The target is a PadR-like DNA-binding protein from Halobacteriales.

Target sequence: MNKLTSFQRDSLWIIAGLSKPNGVTIKDELEAYYDTAIQAGRLYPNLDTLVNKGLARKDKVDGRTNAYILTDHGHRALDARCKWIETYLNGIADE

Starting minibinder sequence: MPIPPPDDDAAIEAYAREVLAELKAPPVDPADEEAVAERNLEYGEAGMNRFERDLGEEFGPNADGRFVPKSSDDVYYLDKLFDRFRDLLNQ

This is the structural model for those sequences.
């Protein structure tokens, strides 16, 4: 379970939900979700960790900025987490 | 330390090397993936914080006194600085 921090996992979800976001786009989404400022110094090394774990990959857009793209491994990891979360939804949805 | 222009790859590398030298990041066995990841998280953050501070001082204030990218050129600059610094960390 401790393969990713909660910050890394939230970043991976944002990558999955957007179409090839760059680092600033991911930062803005995290800031909106957490309702607090996120420093690029916190974000960029954690995005790099996702790439090194094979959960995301970096591509250059127009030869300039990095886009982050979910890999097949990243897709499978998030699908597994969704299924695990679903086993506990009764605690929220009942009533 | 002078902020390099984003078009000057040699200046970008020289700046990143000076930041790395100031941070004194420890060498790690590149085969030890956990040690590499831990070093890169800590020193990647320190390097990037330095970049944001220097860029903010050169190009003006933001909401937190840090550089806030406002254009695709700014994103390109941050990506280029971090990618070069991260490559140097890994040698």
């Amino acid at each position: 379970m401790n393969k990713l921090t909660s910050f890394q996992r939230d970043s991976l979800w944002i990558i999955a939900g957007l179409s090839k976001p760059n680092g600033v786009t991911i930062k803005d989404e995290l800031e909106a979700y957490y309702d607090t400022a996120i420093q690029a110094g916190r974000l960029y090394p954690n995005l790099d960790t996702l790439v090194n774990k094979g959960l995301a990959r970096k591509d250059k857009v127009d030869g300039r900025t990095n886009a982050y793209i979910l890999t097949d491994h990243g897709h499978r990891a998030l699908d597994a987490r969704c299924k695990w979360i679903e086993t506990y939804l009764n605690g929220i949805a009942d009533e | 330390m002078p902020i390099p222009p984003p078009d000057d790859d040699a200046a970008i590398e020289a700046y990143a090397r000076e930041v790395l030298a100031e941070l004194k990041a420890p060498p790690v066995d590149p085969a030890d993936e956990e040690a590499v990841a831990e070093r890169n998280l800590e020193y990647g953050e320190a390097g990037m914080n330095r970049f944001e501070r220097d860029l903010g001082e050169e190009f003006g204030p933001n909401a937190d006194g840090r550089f806030v990218p406002k254009s695709s050129d700014d994103v390109y600059y941050l990506d280029k600085l971090f990618d070069r610094f991260r490559d140097l960390l890994n040698q």

All structures and outcomes described here reflect how a predictive model sees the interface, and none comes from a laboratory measurement.

## Mutant 1: E52→R

In the starting design, which serves as the first template, E52 of the binder's second helix rests against target A40 and hydrogen-bonds to the backbone of target G41. With arginine in its place, computed binding goes down sharply, and the template is kept. The binder can no longer be placed on the target with confidence. Target A40 and G41 begin a helix, where exposed backbone amides favor an acceptor such as a carboxylate, so a positively charged donor is probably a poor match.

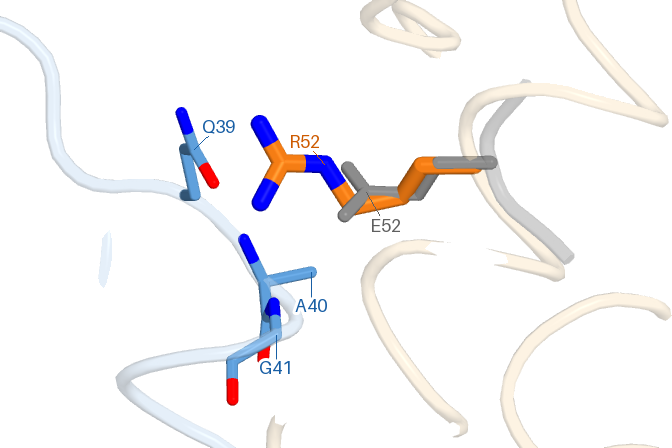
E52→R laid onto the template's pose near target Q39, A40 and G41, with the old side chain gray, the new one orange and target residues blue. Each close-up shows one of several predicted models, with close polar atoms joined by dashes; some don't hold up in repeat predictions, and the text doesn't count them.

## Mutant 2: V75→F

Phenylalanine replaces V75, a residue of the binder's third helix that nestles among target N22, V24 and T65. The mutant underperforms in silico and is set aside. The ring lies against target V24 and K27, and its backbone hydrogen-bonds to target Y44. Among other shifts, binder P69 leaves target V24 and binder D83 loses its salt bridge to target K60, suggesting that the larger side chain fits only by displacing its neighbors.

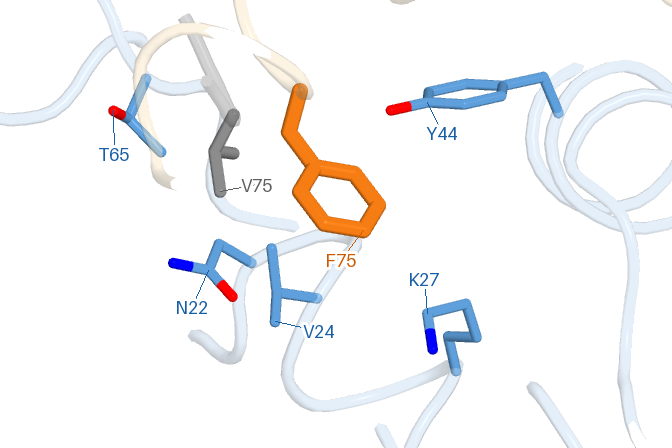
V75→F, with target N22, V24, K27, Y44 and T65.

## Mutant 3: P61→A

Binder P61, a loop residue with no consistent contact to the target, becomes alanine. Predicted affinity increases, and this mutant becomes the template. A61 is also off the interface, while binder R86 loses a hydrogen bond to target N52 and sits near the like charge of target K58. These contacts do not explain the gain.

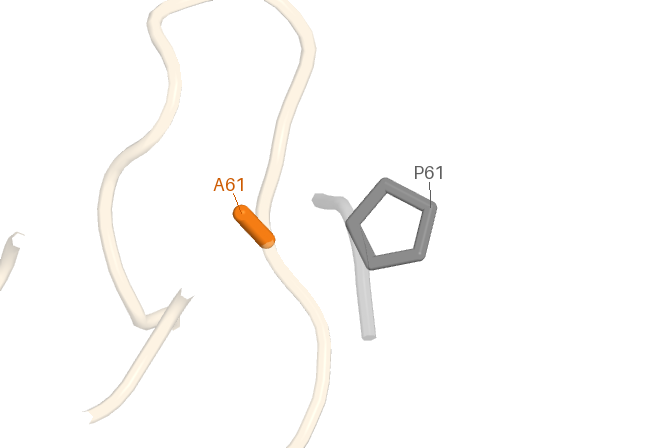
P61→A, with no target residue near enough to draw.

## Mutant 4: F82→L

On the binder's third helix, F82 lies against target Y44, P45 and D48. When it is exchanged for leucine, the modelled interaction gets much weaker, and phenylalanine stays. No reliable arrangement of the complex emerges. Leucine is also hydrophobic, so this patch appears to need the breadth and flatness of an aromatic ring.

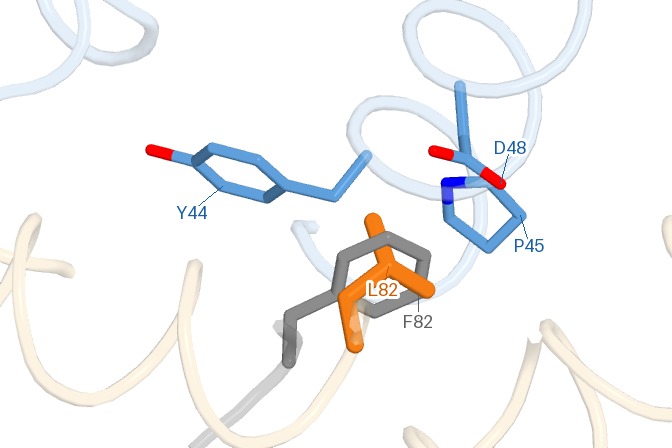
F82→L beside target Y44, P45 and D48.

## Mutant 5: R86→Y

Tyrosine is substituted for R86 of the binder's third helix, which leans on target D48, forms a salt bridge with it and lies close to target K58. The result is inferior by the score and is not retained. Y86 still touches target D48 but makes no polar bond to it. Leaving that carboxylate without this bonding partner may cost more than is gained by removing the repulsion from target K58.

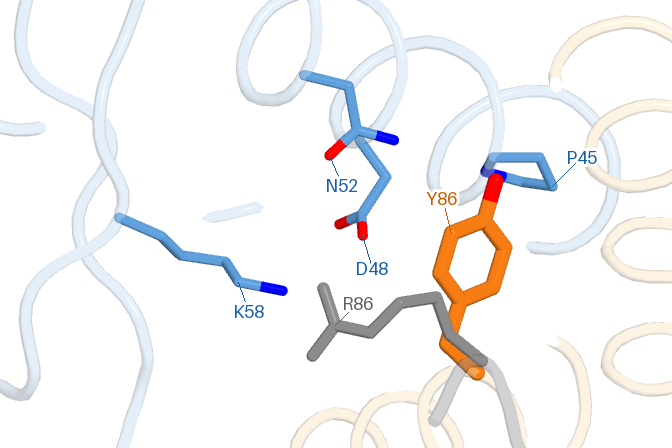
R86→Y, with target P45, D48, N52 and K58.

## Mutant 6: Y76→L

Y76, on the binder's third helix, rests against target R64 and is changed to leucine. Computed binding goes down, so the template keeps tyrosine. L76 meets the same arginine, and the contacts alone show no cause. An aromatic face can stack on a guanidinium group, an attraction that leucine would presumably forfeit.

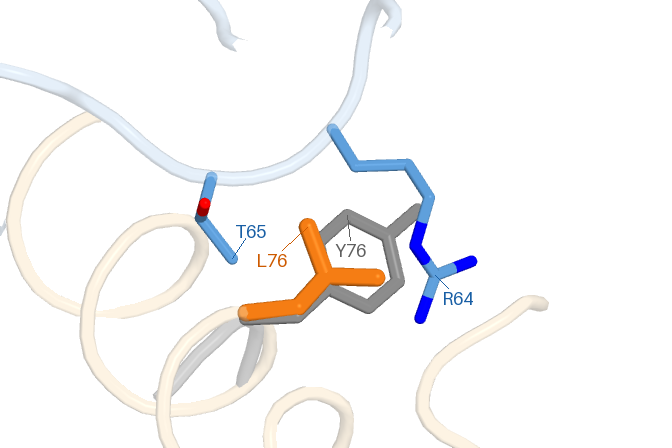
Y76→L next to target R64 and T65.

## Mutant 7: E52→N

In the present template, binder E52 touches target A40 and hydrogen-bonds to the backbone of both A40 and G41. On substitution with asparagine, predicted affinity decreases steeply, and the mutant is discarded. The new side chain holds no stable contact with the target. Shorter and uncharged, it is probably unable to cap the start of the target helix.

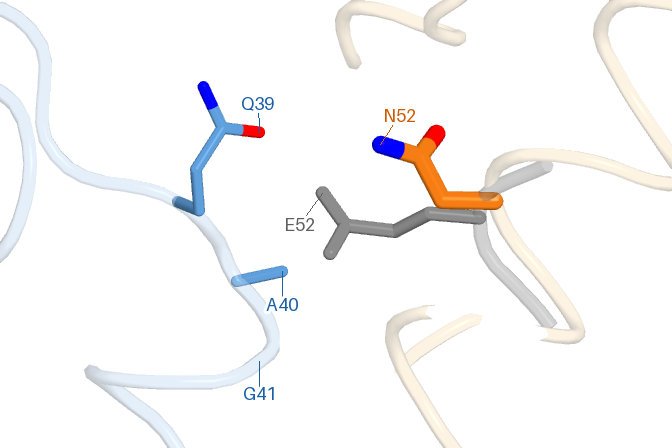
E52→N, with target Q39, A40 and G41.

## Mutant 8: F82→Y

This substitution adds a hydroxyl to the ring of binder F82, which covers target Y44, P45 and D48. The mutant performs about as well as the template in silico and does not replace it. Y82 preserves those contacts and hydrogen-bonds to target D48. Elsewhere, binder E45 reaches target R42, while binder E52 loses its bond to target A40. The ring seems to be what matters, with no net benefit from the hydroxyl.

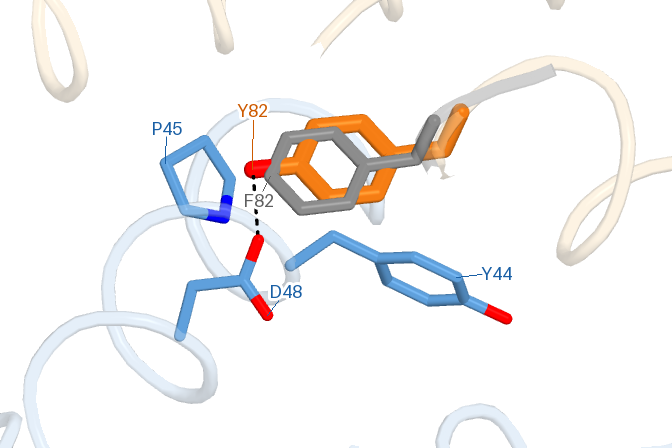
F82→Y beside target Y44, P45 and D48.

## Mutant 9: L41→A

L41 of the binder's second helix, which sits against target P45 and N46, is trimmed to alanine. The modelled interaction gets weaker, and leucine is retained. The alanine only grazes target P45, so the likely cause is a loss of buried nonpolar surface.

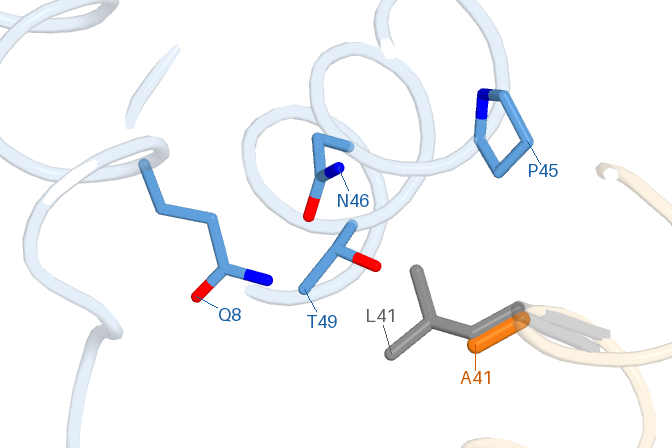
L41→A, with target Q8, P45, N46 and T49.

## Mutant 10: R86→Q

Glutamine takes the place of binder R86, the salt-bridge partner of target D48 and a close neighbor of target K58. Computed binding is essentially unchanged, and the template stands. Q86 hydrogen-bonds to target D48 and brings no positive charge toward the lysine. Set beside the tyrosine mutant, this suggests that a polar bond to the aspartate is useful but need not involve a charged partner.

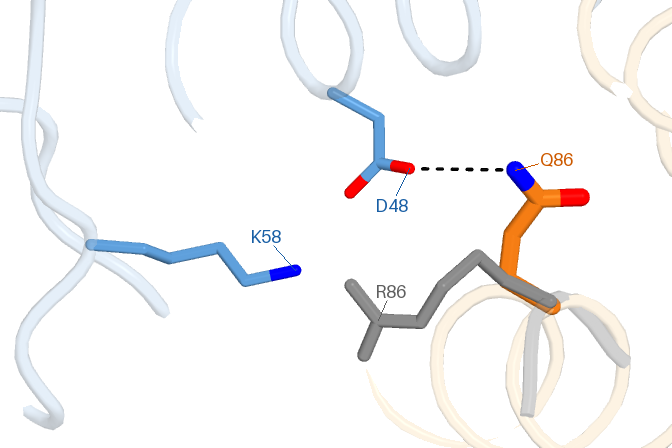
R86→Q near target D48 and K58.

## Mutant 11: E52→D

Aspartate shortens binder E52, which bonds to the backbone of target A40 and G41, while preserving its charge. The mutant underperforms in silico and is dropped. D52 makes no lasting contact with the target, implying that the reach of glutamate matters. The loss is milder than with asparagine, perhaps because a negative charge near the start of a helix remains helpful at a distance.

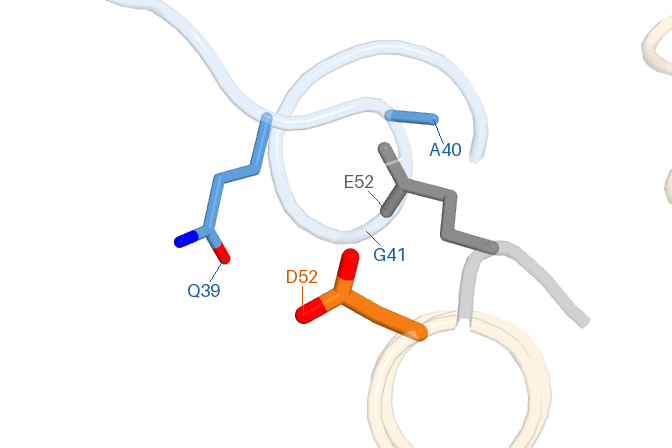
E52→D, with target Q39, A40 and G41.

## Mutant 12: E52→K

Binder E52, the hydrogen-bond acceptor for target A40 and G41, is here changed to lysine. This mutant is far inferior by the score, and glutamate remains. The prediction settles on no dependable binding position. Lysine has ample length, but like arginine it is a positively charged donor, which probably conflicts with the backbone amides.

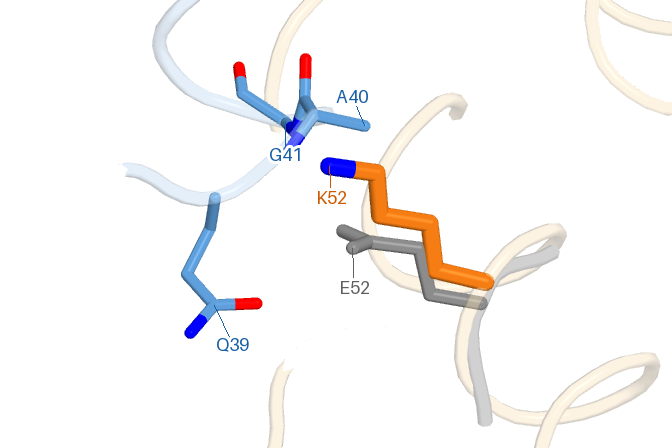
E52→K laid onto the template's pose, with target Q39, A40 and G41.

## Mutant 13: R66→Q

R66 lies in a binder loop and only brushes target Q39. With glutamine there, predicted affinity holds roughly level, and the substitution is not adopted. Binder Q66 gains a hydrogen bond to the backbone of target I38, while binder E52 loses its bond to target G41. The gain and the loss may offset each other.

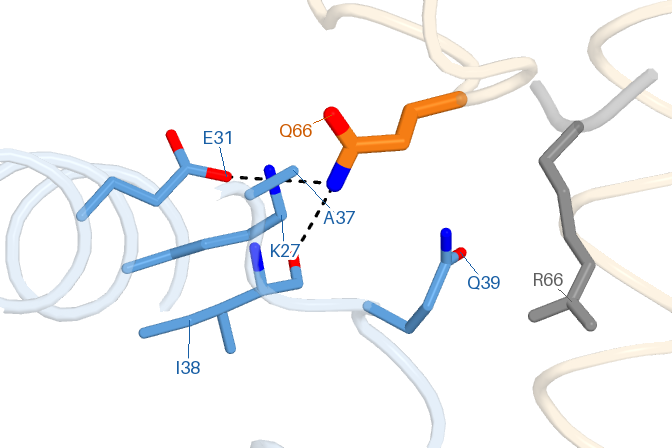
R66→Q, with target K27, E31, A37, I38 and Q39.

## Mutant 14: N49→A

Alanine replaces N49, a residue of the binder's second helix in marginal contact with target G41. Computed binding goes down by a wide margin, so asparagine is kept. A49 makes the same faint contact, but binder E45 moves from target G41 to P45 and N46. Target Y44 also loses its contact with binder M48 and its hydrogen bond with binder D79. The asparagine may therefore act indirectly, by holding the surrounding interface in register.

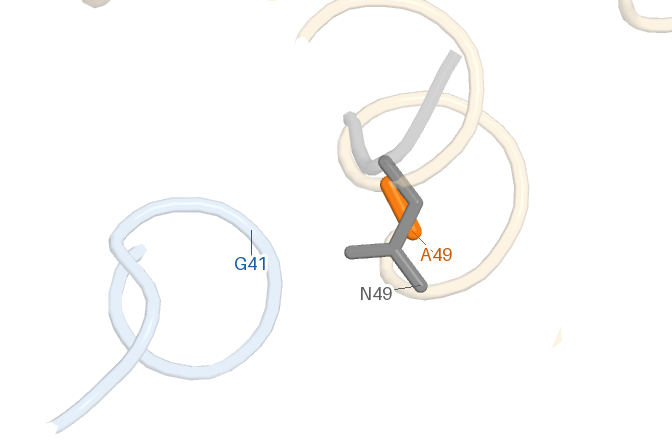
N49→A beside target G41.

## Mutant 15: E52→R with A61

Arginine again replaces binder E52 and its bonds to the backbone of target A40 and G41, now in the template carrying P61→A. The modelled interaction gets far weaker, and the template is unaltered. As before, the binder's placement is uncertain, consistent with a local chemical mismatch that the loop substitution does not relieve.

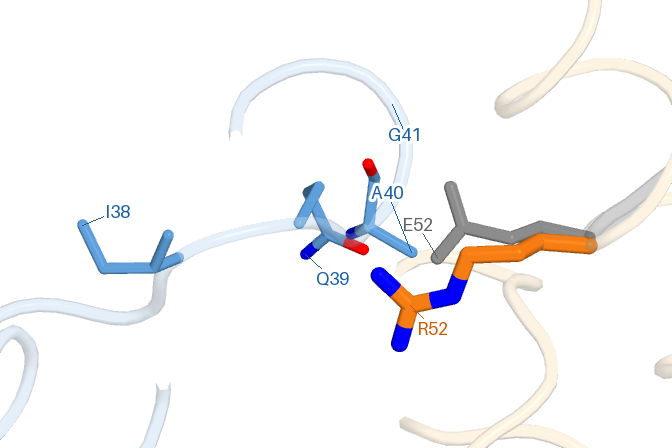
E52→R laid onto the template's pose, with target I38, Q39, A40 and G41.

## Mutant 16: F82→M

Binder F82, in contact with target Y44, P45 and D48, becomes methionine. Predicted affinity decreases greatly, and the mutant is rejected. M82 reaches target Y44 and P45 but not D48, and binder D79 loses its hydrogen bond to target Y44. Together with the leucine and tyrosine results, this points to a need for a rigid ring spanning the whole patch.

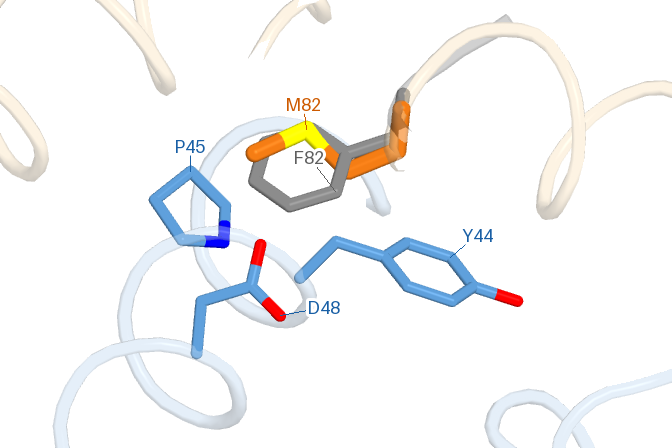
F82→M, with target Y44, P45 and D48.

## Mutant 17: D79→Y

D79 of the binder's third helix touches target Y44 and N66, hydrogen-bonding to the former and to the backbone of the latter. Its tyrosine mutant is inferior by the score and is not carried forward. Y79 lies against target Y44 and bonds to target K58 and N66, but the original hydrogen bonds are gone. Binder M48 and P69 also part from target Y44 and V24, respectively. The bulky ring likely disturbs the fit more than its new bonds repay.

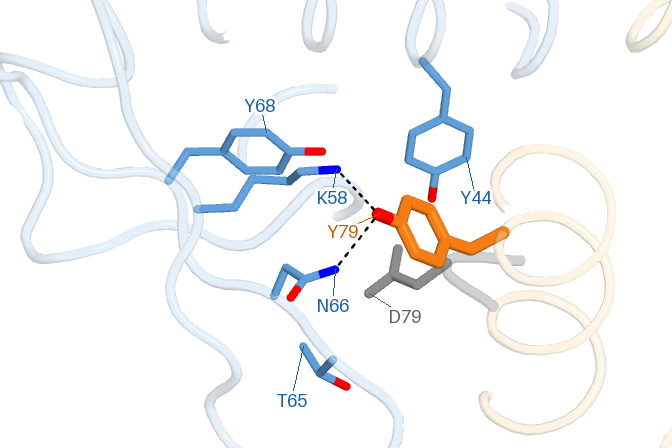
D79→Y among target Y44, K58, T65, N66 and Y68.

## Mutant 18: I3→L

I3, in the binder's N-terminal loop, has no regular partner on the target and is changed to leucine. The mutant outperforms the template in silico and takes its place. L3 likewise makes no persistent contact, so the interface offers no explanation.

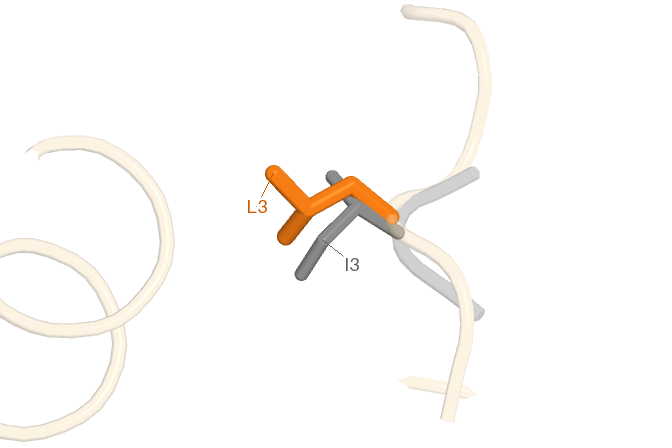
I3→L, with no target residue within drawing range.

## Mutant 19: L81→M

Methionine replaces L81, which lies on the binder's third helix without steadily engaging the target. Computed binding goes up, and the substitution is kept. M81 also stays off the interface, but binder L78 now rests against target Y44, and binder M48 loses contact with target G41. A small repacking of the binder's helices may be responsible.

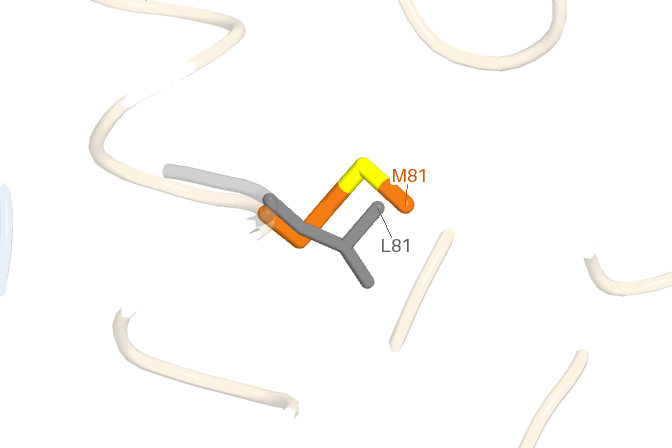
L81→M, with no target residue close enough to show.

## The final design and the target's preferences

The best design combines P61→A, I3→L and L81→M, and its predicted affinity is far above that of the starting design. Its interface is modelled with confidence, although none of the substituted residues is a steady part of it.

Final sequence: MPLPPPDDDAAIEAYAREVLAELKAPPVDPADEEAVAERNLEYGEAGMNRFERDLGEEFGANADGRFVPKSSDDVYYLDKMFDRFRDLLNQ

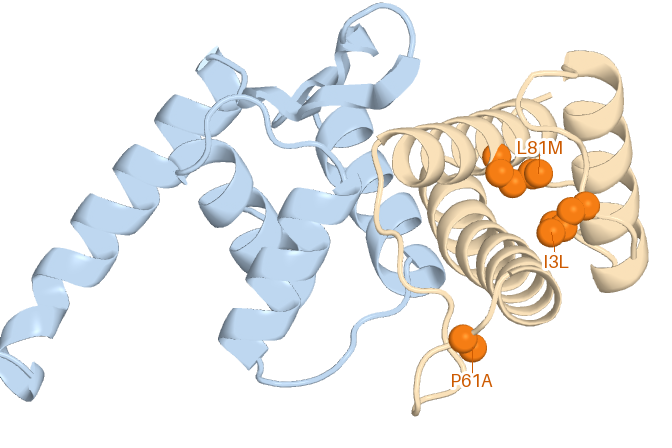
The final complex, with the target pale blue, the binder pale orange and the side chains that differ from the start as orange spheres.

The predictions favor a binder that engages the target helix beginning at A40. They call for glutamate at binder position 52 to cap the backbone of target A40 and G41, and for phenylalanine or tyrosine at binder position 82 to cover target Y44, P45 and D48. Along the same helix, they prefer leucine to alanine at binder position 41, against target P45 and N46, and arginine or glutamine at position 86, bonded to target D48. Binder N49 is best preserved despite its slight direct contact.

Around target R64, T65 and N66, the predictions favor a compact V75, an aromatic Y76 and a small, hydrogen-bonding D79 on the binder. Binder D73 forms a salt bridge with target R64, as does binder D83 with target K58 and K60, although no mutant tests either.

By the same predictions, the binder should avoid positive or shortened side chains at 52, non-aromatic ones at 76 and 82, alanine at 41 and 49, and bulky rings at 75, 79 and 86. With the contact residues preserved, positions away from the interface are where computed binding shows room to go up.